Designing a nanobody against a GIY-YIG domain-containing protein from Eubacteriales

Target sequence: MYYVYILANATNVAIYTGVTRDLVRRVAQHRAHADPASYTARYDITKLVYFEATPSIQSAIAREKQIKSWSRKRKNALVNRRNPGWTDLYPTL

Starting nanobody, numbered sequentially along the chain: EVQLVESGGGLVQPGGSLRLSCAASGFEFDFYAMSWVRQAPGKGLEWIGRIGAVGKTSYNPSLESLVTISRDNSKNTLYLQMNSLRAEDTATYYCARGRLDAKDPGSPDAFDVWGQGTTVTVSS

In silico complex, binder last:
């Protein structure tokens, strides 16, 4: 199972879209700033606000590219559908 | 409509085993943490444990050796396996959906949807 996910900073201004096979481990790496030079570490983008499961890596990559191509308004609509409060979902994993 | 429906309760002998099921519908089951909670006659609610959206489990320490929680996201179903049952395990067993903003997973305030419950009676 693969996951397409969205992180946000504390103010929900900056977001990041990614793909992973292990959502718990990947989000923990972001929260710990495991790569301090990364975009997410530099802007403290660590709050998990959205995820979806997909059975294939090809579908996950295509979905990631699709989401990255959207306007911010449309990305916000995706998050709002499942998580209108933009709450940190990491504890729910 | 959002629903949780428990099944598999009934009468079982002391020392026996039982598997409860909780069928979920009307929401994206694989997005939520799910919990089992029980209430013995005349007692308060007791949190049994939970399973996260991607499968991380945590349990009430006093019950951890007796129970196993699992989920099948393809079937929208939550399970509770109970072993070595005792008379004190007689209770109504509920499944509950965790709120996304819950801070205390064991509190009754942590859940926004409840099933109707299924009754387990452990008696010789």
């Amino acid at each position: 199972m693969y996951y397409v996910y969205i992180l946000a900073n504390a103010t929900n201004v900056a977001i990041y879209t990614g793909v992973t096979r292990d959502l718990v481990r990947r989000v923990a790496q972001h929260r710990a700033h495991a790569d301090p030079a990364s975009y997410t570490a530099r802007y403290d983008i660590t709050k998990l606000v959205y995820f979806e499961a997909t059975p294939s890596i090809q579908s996950a990559i295509a979905r990631e590219k699709q989401i990255k191509s959207w306007s911010r308004k449309r990305k916000n609509a995706l998050v709002n559908r499942r998580n209108p409060g933009w709450t940190d979902l990491y504890p729910t994993l | 409509e959002v629903q949780l429906v428990e099944s598999g309760g009934g009468l079982v002998q002391p020392g026996g085993s039982l598997r409860l099921s909780c069928a979920a519908s009307g929401f994206e089951f694989d997005f939520y943490a799910m919990s089992w909670v029980r209430q013995a006659p005349g007692k308060g609610l007791e949190w049994i444990g939970r399973i996260g959206a991607v499968g991380k489990t945590s349990y009430n320490p006093s019950l951890e050796s007796l129970v196993t929680i699992s989920r099948d996201n393809s079937k929208n179903t939550l399970y509770l396996q109970m072993n070595s049952l005792r008379a004190e395990d007689t209770a109504t067993y509920y499944c509950a959906r965790g709120r996304l903003d819950a801070k205390d997973p064991g509190s009754p305030d942590a859940f926004d949807v409840w099933g109707q419950g299924t009754t387990v009676t452990v008696s010789s």

All structures and binding outcomes here are computed predictions, not measurements.

Q: Binder G52, in CDR2, only grazes target T92 and L93. What happens to predicted binding with G52->H?

A: Predicted binding gets much weaker. Histidine hydrogen-bonds to the backbone of both residues and rests on target L93, but binder R50 and A53 lose their hydrogen bonds to the target. The added bulk probably displaces the loop.

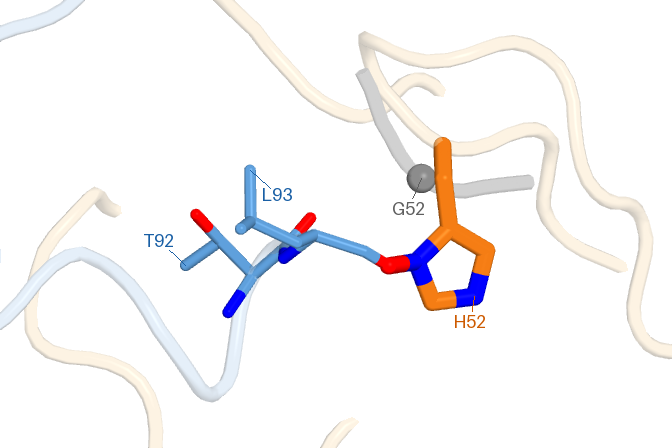
G52->H beside target T92 and L93, with the old side chain gray, the new one orange and target residues blue. Only one of the repeated predictions is pictured each time, with dashes for its possible hydrogen bonds; the discussion ignores those that don't recur across predictions.

Q: Binder D30, in CDR1, brushes target F51 and A53. Is D30->K predicted to make the binder stickier?

A: No, it is predicted to be less sticky. Lysine only skims target Y50, F51 and E52, and CDR2 loses backbone hydrogen bonds to target L93. A positive charge may sit poorly near target R82.

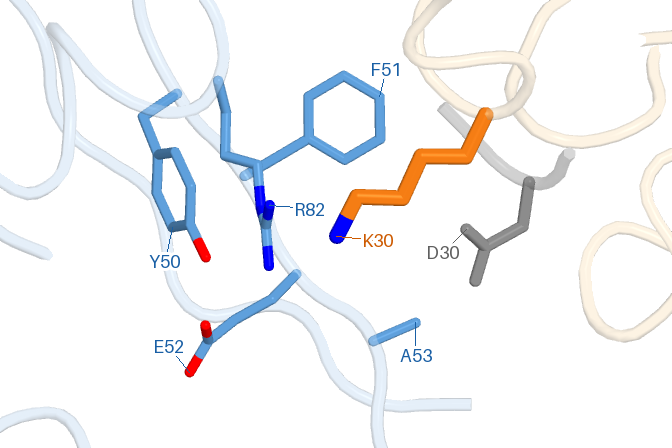
D30->K with target Y50, F51, E52 and R82.

Q: Binder A33, in CDR1, rests against target T92. What is the expected effect of A33->I?

A: It is expected to diminish binding. Isoleucine keeps that contact and its CDR1 neighbors gain others, but binder R50, A53 and V54 each lose a hydrogen bond. The branched side chain may nudge CDR2 out of position.

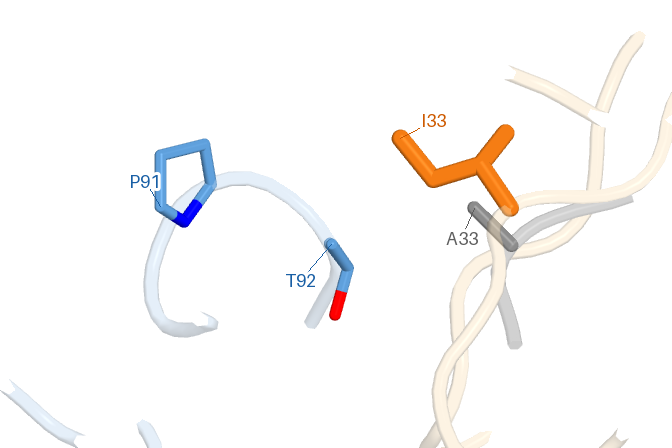
A33->I with target P91 and T92.

Q: Binder V54, in CDR2, touches target Y3 and L93 and shares a backbone hydrogen bond with the latter. Is the V54->W variant expected to bind better or less well than the baseline?

A: Much weaker binding is predicted. The model cannot place this variant reliably, so contacts offer no explanation, though tryptophan may simply be too large.

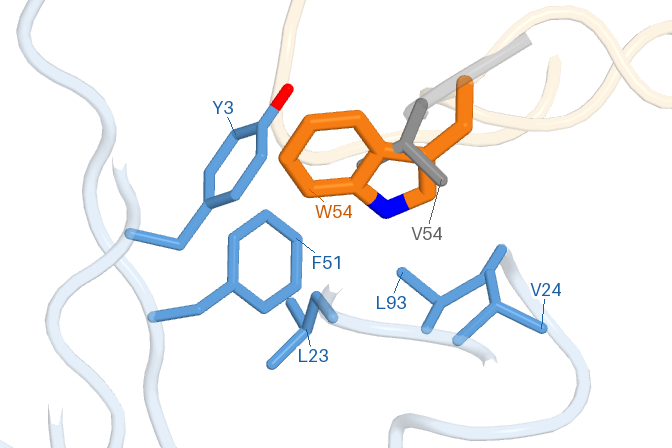
V54->W with target Y3, L23, V24, F51 and L93.

Q: What happens if that same valine, beside target Y3 and L93, takes the swap V54->L?

A: Predicted binding gets weaker. Leucine additionally reaches target L23 and F51, but backbone hydrogen bonds to target L93 disappear, and binder K56 leaves target V24. Even one extra carbon seems to disturb the loop's fit.

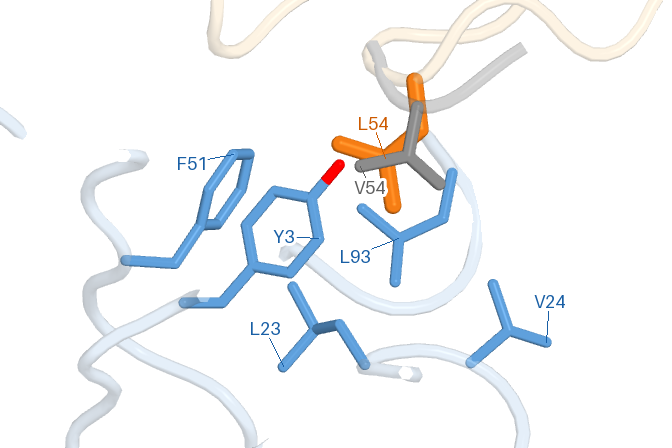
V54->L with target Y3, L23, V24, F51 and L93.

Q: Binder E28, in CDR1, lies against target R82 and forms a salt bridge with it. Is E28->D predicted to make the binder stickier?

A: Yes, it is predicted to be stickier, and the swap joins the baseline. Aspartate keeps both interactions, binder D30 adds a salt bridge to the same arginine, and binder F31 reaches target N83. The shorter acid may draw CDR1 closer.

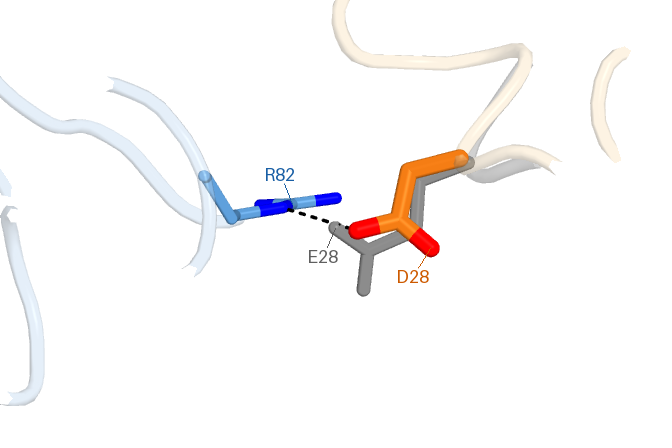
E28->D with target R82.

Q: Binder P105, in CDR3, has no lasting contact with the target. What is the expected effect of P105->F?

A: Essentially no effect on binding is expected, and the baseline keeps proline. Phenylalanine finds no partner either, probably because it sits too far from the target.

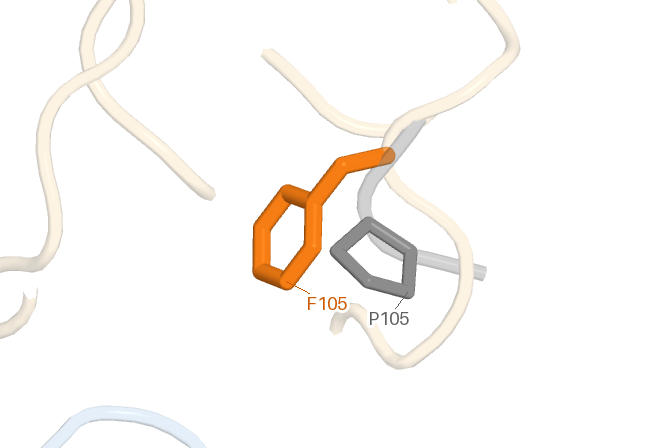
P105->F, with no target residue near enough to draw.

Q: Binder F31, in CDR1, nestles among target F51, R82, N83 and L89. Is stronger or weaker binding expected from F31->G?

A: Far weaker binding is expected. Glycine makes only glancing contact with target F51, R82 and T92. Removing the ring likely leaves a largely hydrophobic patch unfilled.

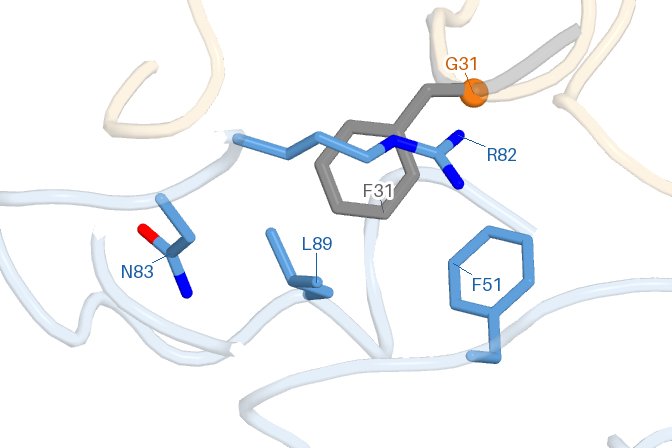
F31->G with target F51, R82, N83 and L89.

Q: Binder D30 now forms a salt bridge with target R82. What happens if we go with D30->E?

A: Predicted binding gets much weaker. Glutamate keeps the bridge and leans on the arginine, but binder F31 loses target N83 and binder A53 loses target F51, while other contacts form. Since the charge is unchanged, the extra length is the likely cause.

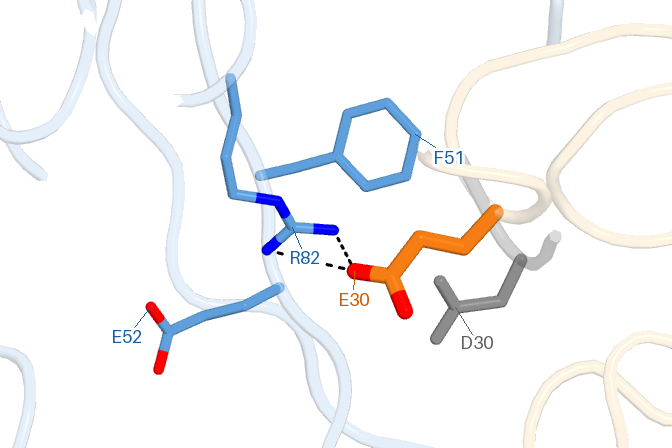
D30->E with target F51, E52 and R82.

Q: Binder R50, in CDR2, hydrogen-bonds to the backbone of target P91. Is R50->E predicted to make the binder stickier?

A: No, it is modelled as less sticky. Glutamate holds no stable contact with the target. Shorter and negatively charged, it presumably cannot replace arginine as a hydrogen-bond donor to a backbone carbonyl.

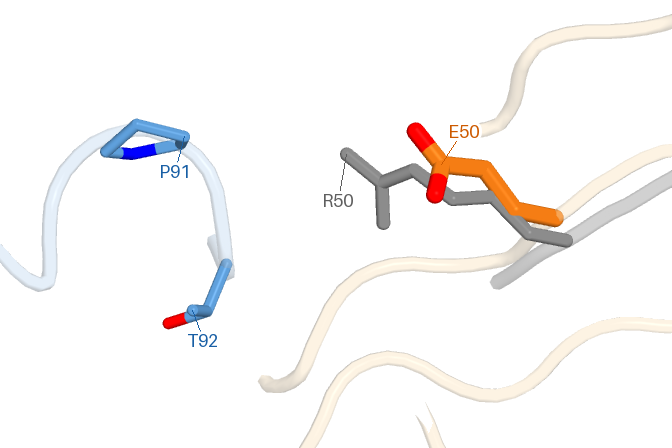
R50->E with target P91 and T92.

Q: Binder D101, in CDR3, just reaches target T87. What is the expected effect of D101->K?

A: It is expected to diminish binding. Lysine settles against target T87, while contacts shift elsewhere, with binder A53 moving from target F51 onto T92. Reversing the charge may alter how the whole binder sits.

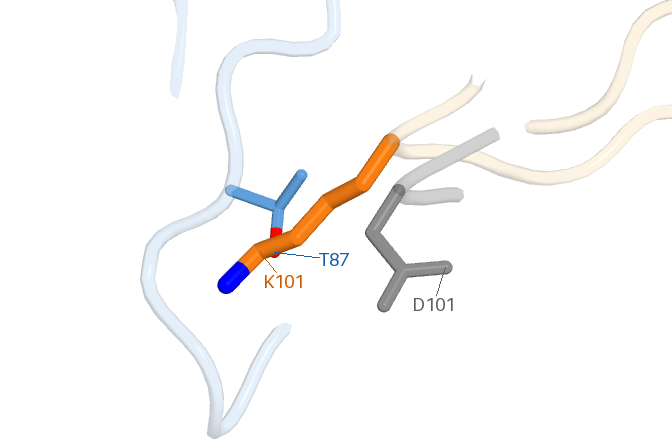
D101->K with target T87.

Q: Binder L100, in CDR3, presses against target L89. Is the L100->D variant expected to bind better or less well than the baseline?

A: Much weaker binding is predicted. Aspartate loses target L89 and only brushes target T87 and P91. A short, charged group that prefers water is probably a poor substitute in a leucine-to-leucine contact.

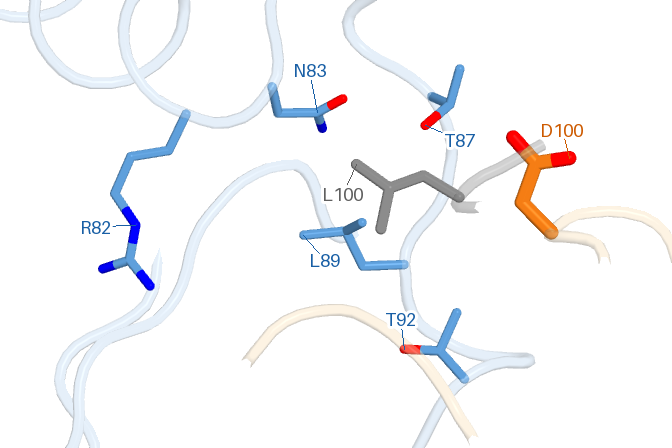
L100->D with target R82, N83, T87, L89 and T92.

Q: Binder D101 still lightly touches target T87. What happens to predicted binding with D101->H?

A: Predicted binding drops sharply. Histidine makes no lasting contact, binder F31 loses target N83, and binder A53 loses target F51. Both replacements tried here remove an acid, so its charge or a role in shaping the loop may matter; its direct contact explains little.

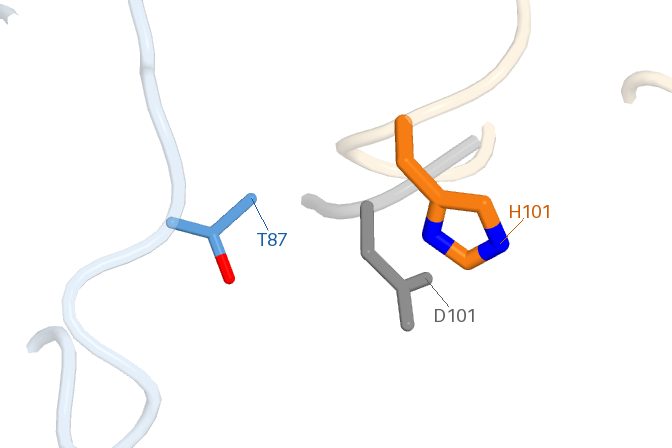
D101->H with target T87.

Q: Binder A53, in CDR2, touches target F51 and shares a backbone hydrogen bond with target T92. Is A53->P predicted to make the binder stickier?

A: Yes, it is predicted to be stickier, and the swap joins E28->D in the baseline. Proline lies against target F51 and L93, and binder R50 moves its hydrogen bond from target P91 to T92. Binder positions 53 and 54 each lose a backbone hydrogen bond, but added packing and a stiffer loop plausibly outweigh that.

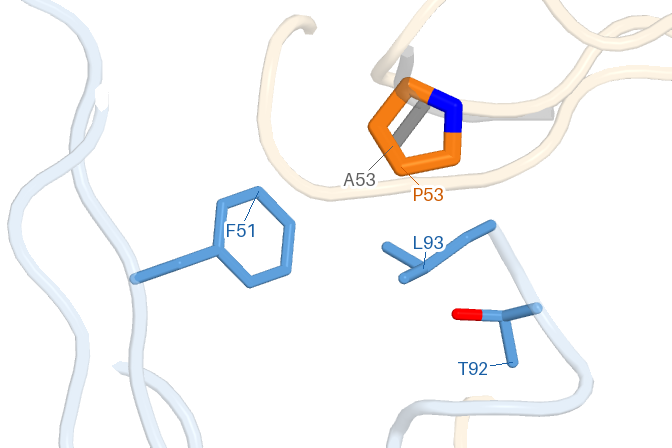
A53->P with target F51, T92 and L93.

Q: Binder F31 still contacts target F51, R82, N83 and L89. What is the expected effect of F31->D?

A: It is expected to diminish binding greatly. No dependable arrangement emerges, so the new contacts are unknown. Together with the glycine result, this suggests the site needs a large nonpolar group, even with an arginine nearby.

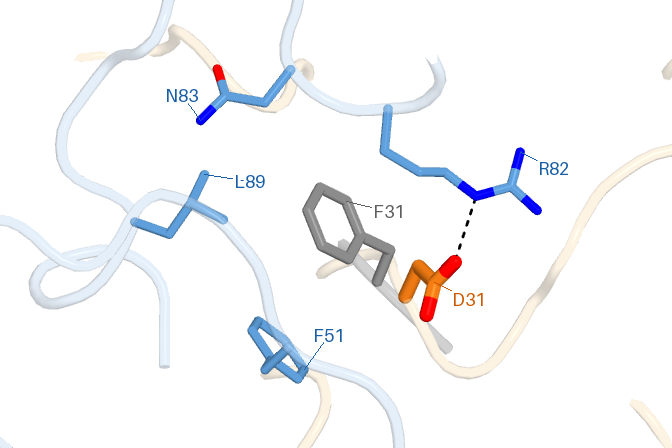
F31->D with target F51, R82, N83 and L89.

Q: Binder V54, now following a proline, still touches target Y3 and L93. Is stronger or weaker binding expected from V54->W on this baseline?

A: Far weaker binding is expected again. Tryptophan keeps both contacts and adds target L23 and V24, but binder K56 loses target L93. As with leucine, a larger side chain appears to gain contacts by crowding its neighbors.

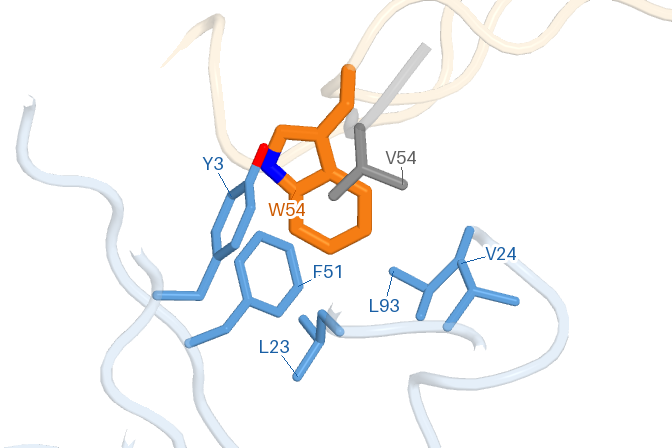
V54->W with target Y3, L23, V24, F51 and L93.

Q: Binder G52 remains in faint contact with target T92 and L93. What happens if we go with G52->Y?

A: Predicted binding gets much weaker. Tyrosine presses on both, but binder R50 loses its hydrogen bond, and binder K56 and L100 lose target L93 and N83, respectively. Like histidine, it probably needs more room than this site offers.

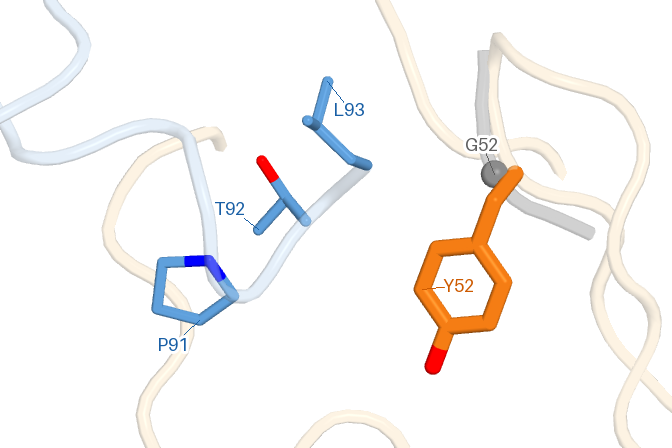
G52->Y with target P91, T92 and L93.

Q: Binder A110, in CDR3, makes no consistent target contact. Is A110->G predicted to make the binder stickier?

A: No, it is predicted to be about equally sticky, so alanine stays. Glycine also engages nothing on the target, suggesting that the methyl group matters little to the interface.

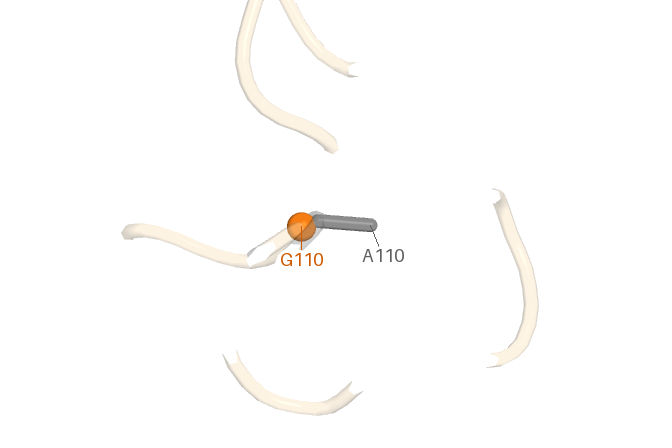
A110->G, with no target residue near enough to draw.

Q: Binder K56, in CDR2, lies along target V24 and L93. What is the expected effect of K56->I?

A: Binding is expected to be roughly unchanged, and the baseline keeps lysine. Isoleucine touches the same two residues, which suggests that lysine contributes through its hydrocarbon stem more than its charge.

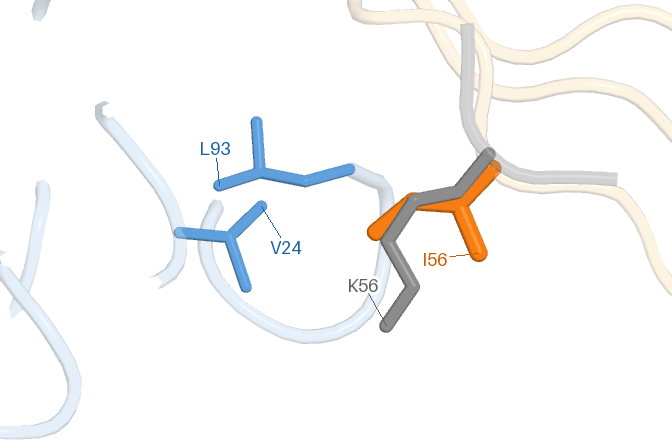
K56->I with target V24 and L93.

The best design carries E28->D and A53->P. Its interface is modelled with confidence, and it is predicted to bind far better than the starting nanobody.

Final sequence: EVQLVESGGGLVQPGGSLRLSCAASGFDFDFYAMSWVRQAPGKGLEWIGRIGPVGKTSYNPSLESLVTISRDNSKNTLYLQMNSLRAEDTATYYCARGRLDAKDPGSPDAFDVWGQGTTVTVSS

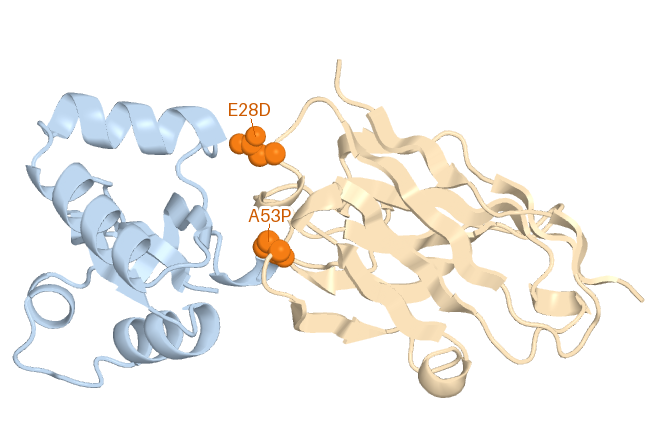
The final complex, with the target pale blue, the binder pale orange and the side chains from E28->D and A53->P as orange spheres.

The predictions favor a binder that covers this target's hydrophobic surface with closely sized side chains. Binder F31 supplies an aromatic ring against target F51, R82, N83 and L89, and binder L100 adds a nonpolar contact with target L89. In CDR2, they favor proline at 53 against target F51 and L93, and a compact valine at 54 against target Y3 and L93. At binder position 56, either lysine or isoleucine can cover target V24 and L93.

Around that core, the predictions favor short acids at binder positions 28 and 30 to pair with target R82, with aspartate ahead of glutamate at both. They also favor binder R50 as a hydrogen-bond donor to the target backbone, and binder D101 beside target T87.

They disfavor added bulk at binder positions 33, 52 and 54, even when it brings new contacts, as well as reversed charges at 30, 50 and 101 and histidine at 101. Losing the large nonpolar side chain at binder position 31 or 100 is among the costliest predicted changes.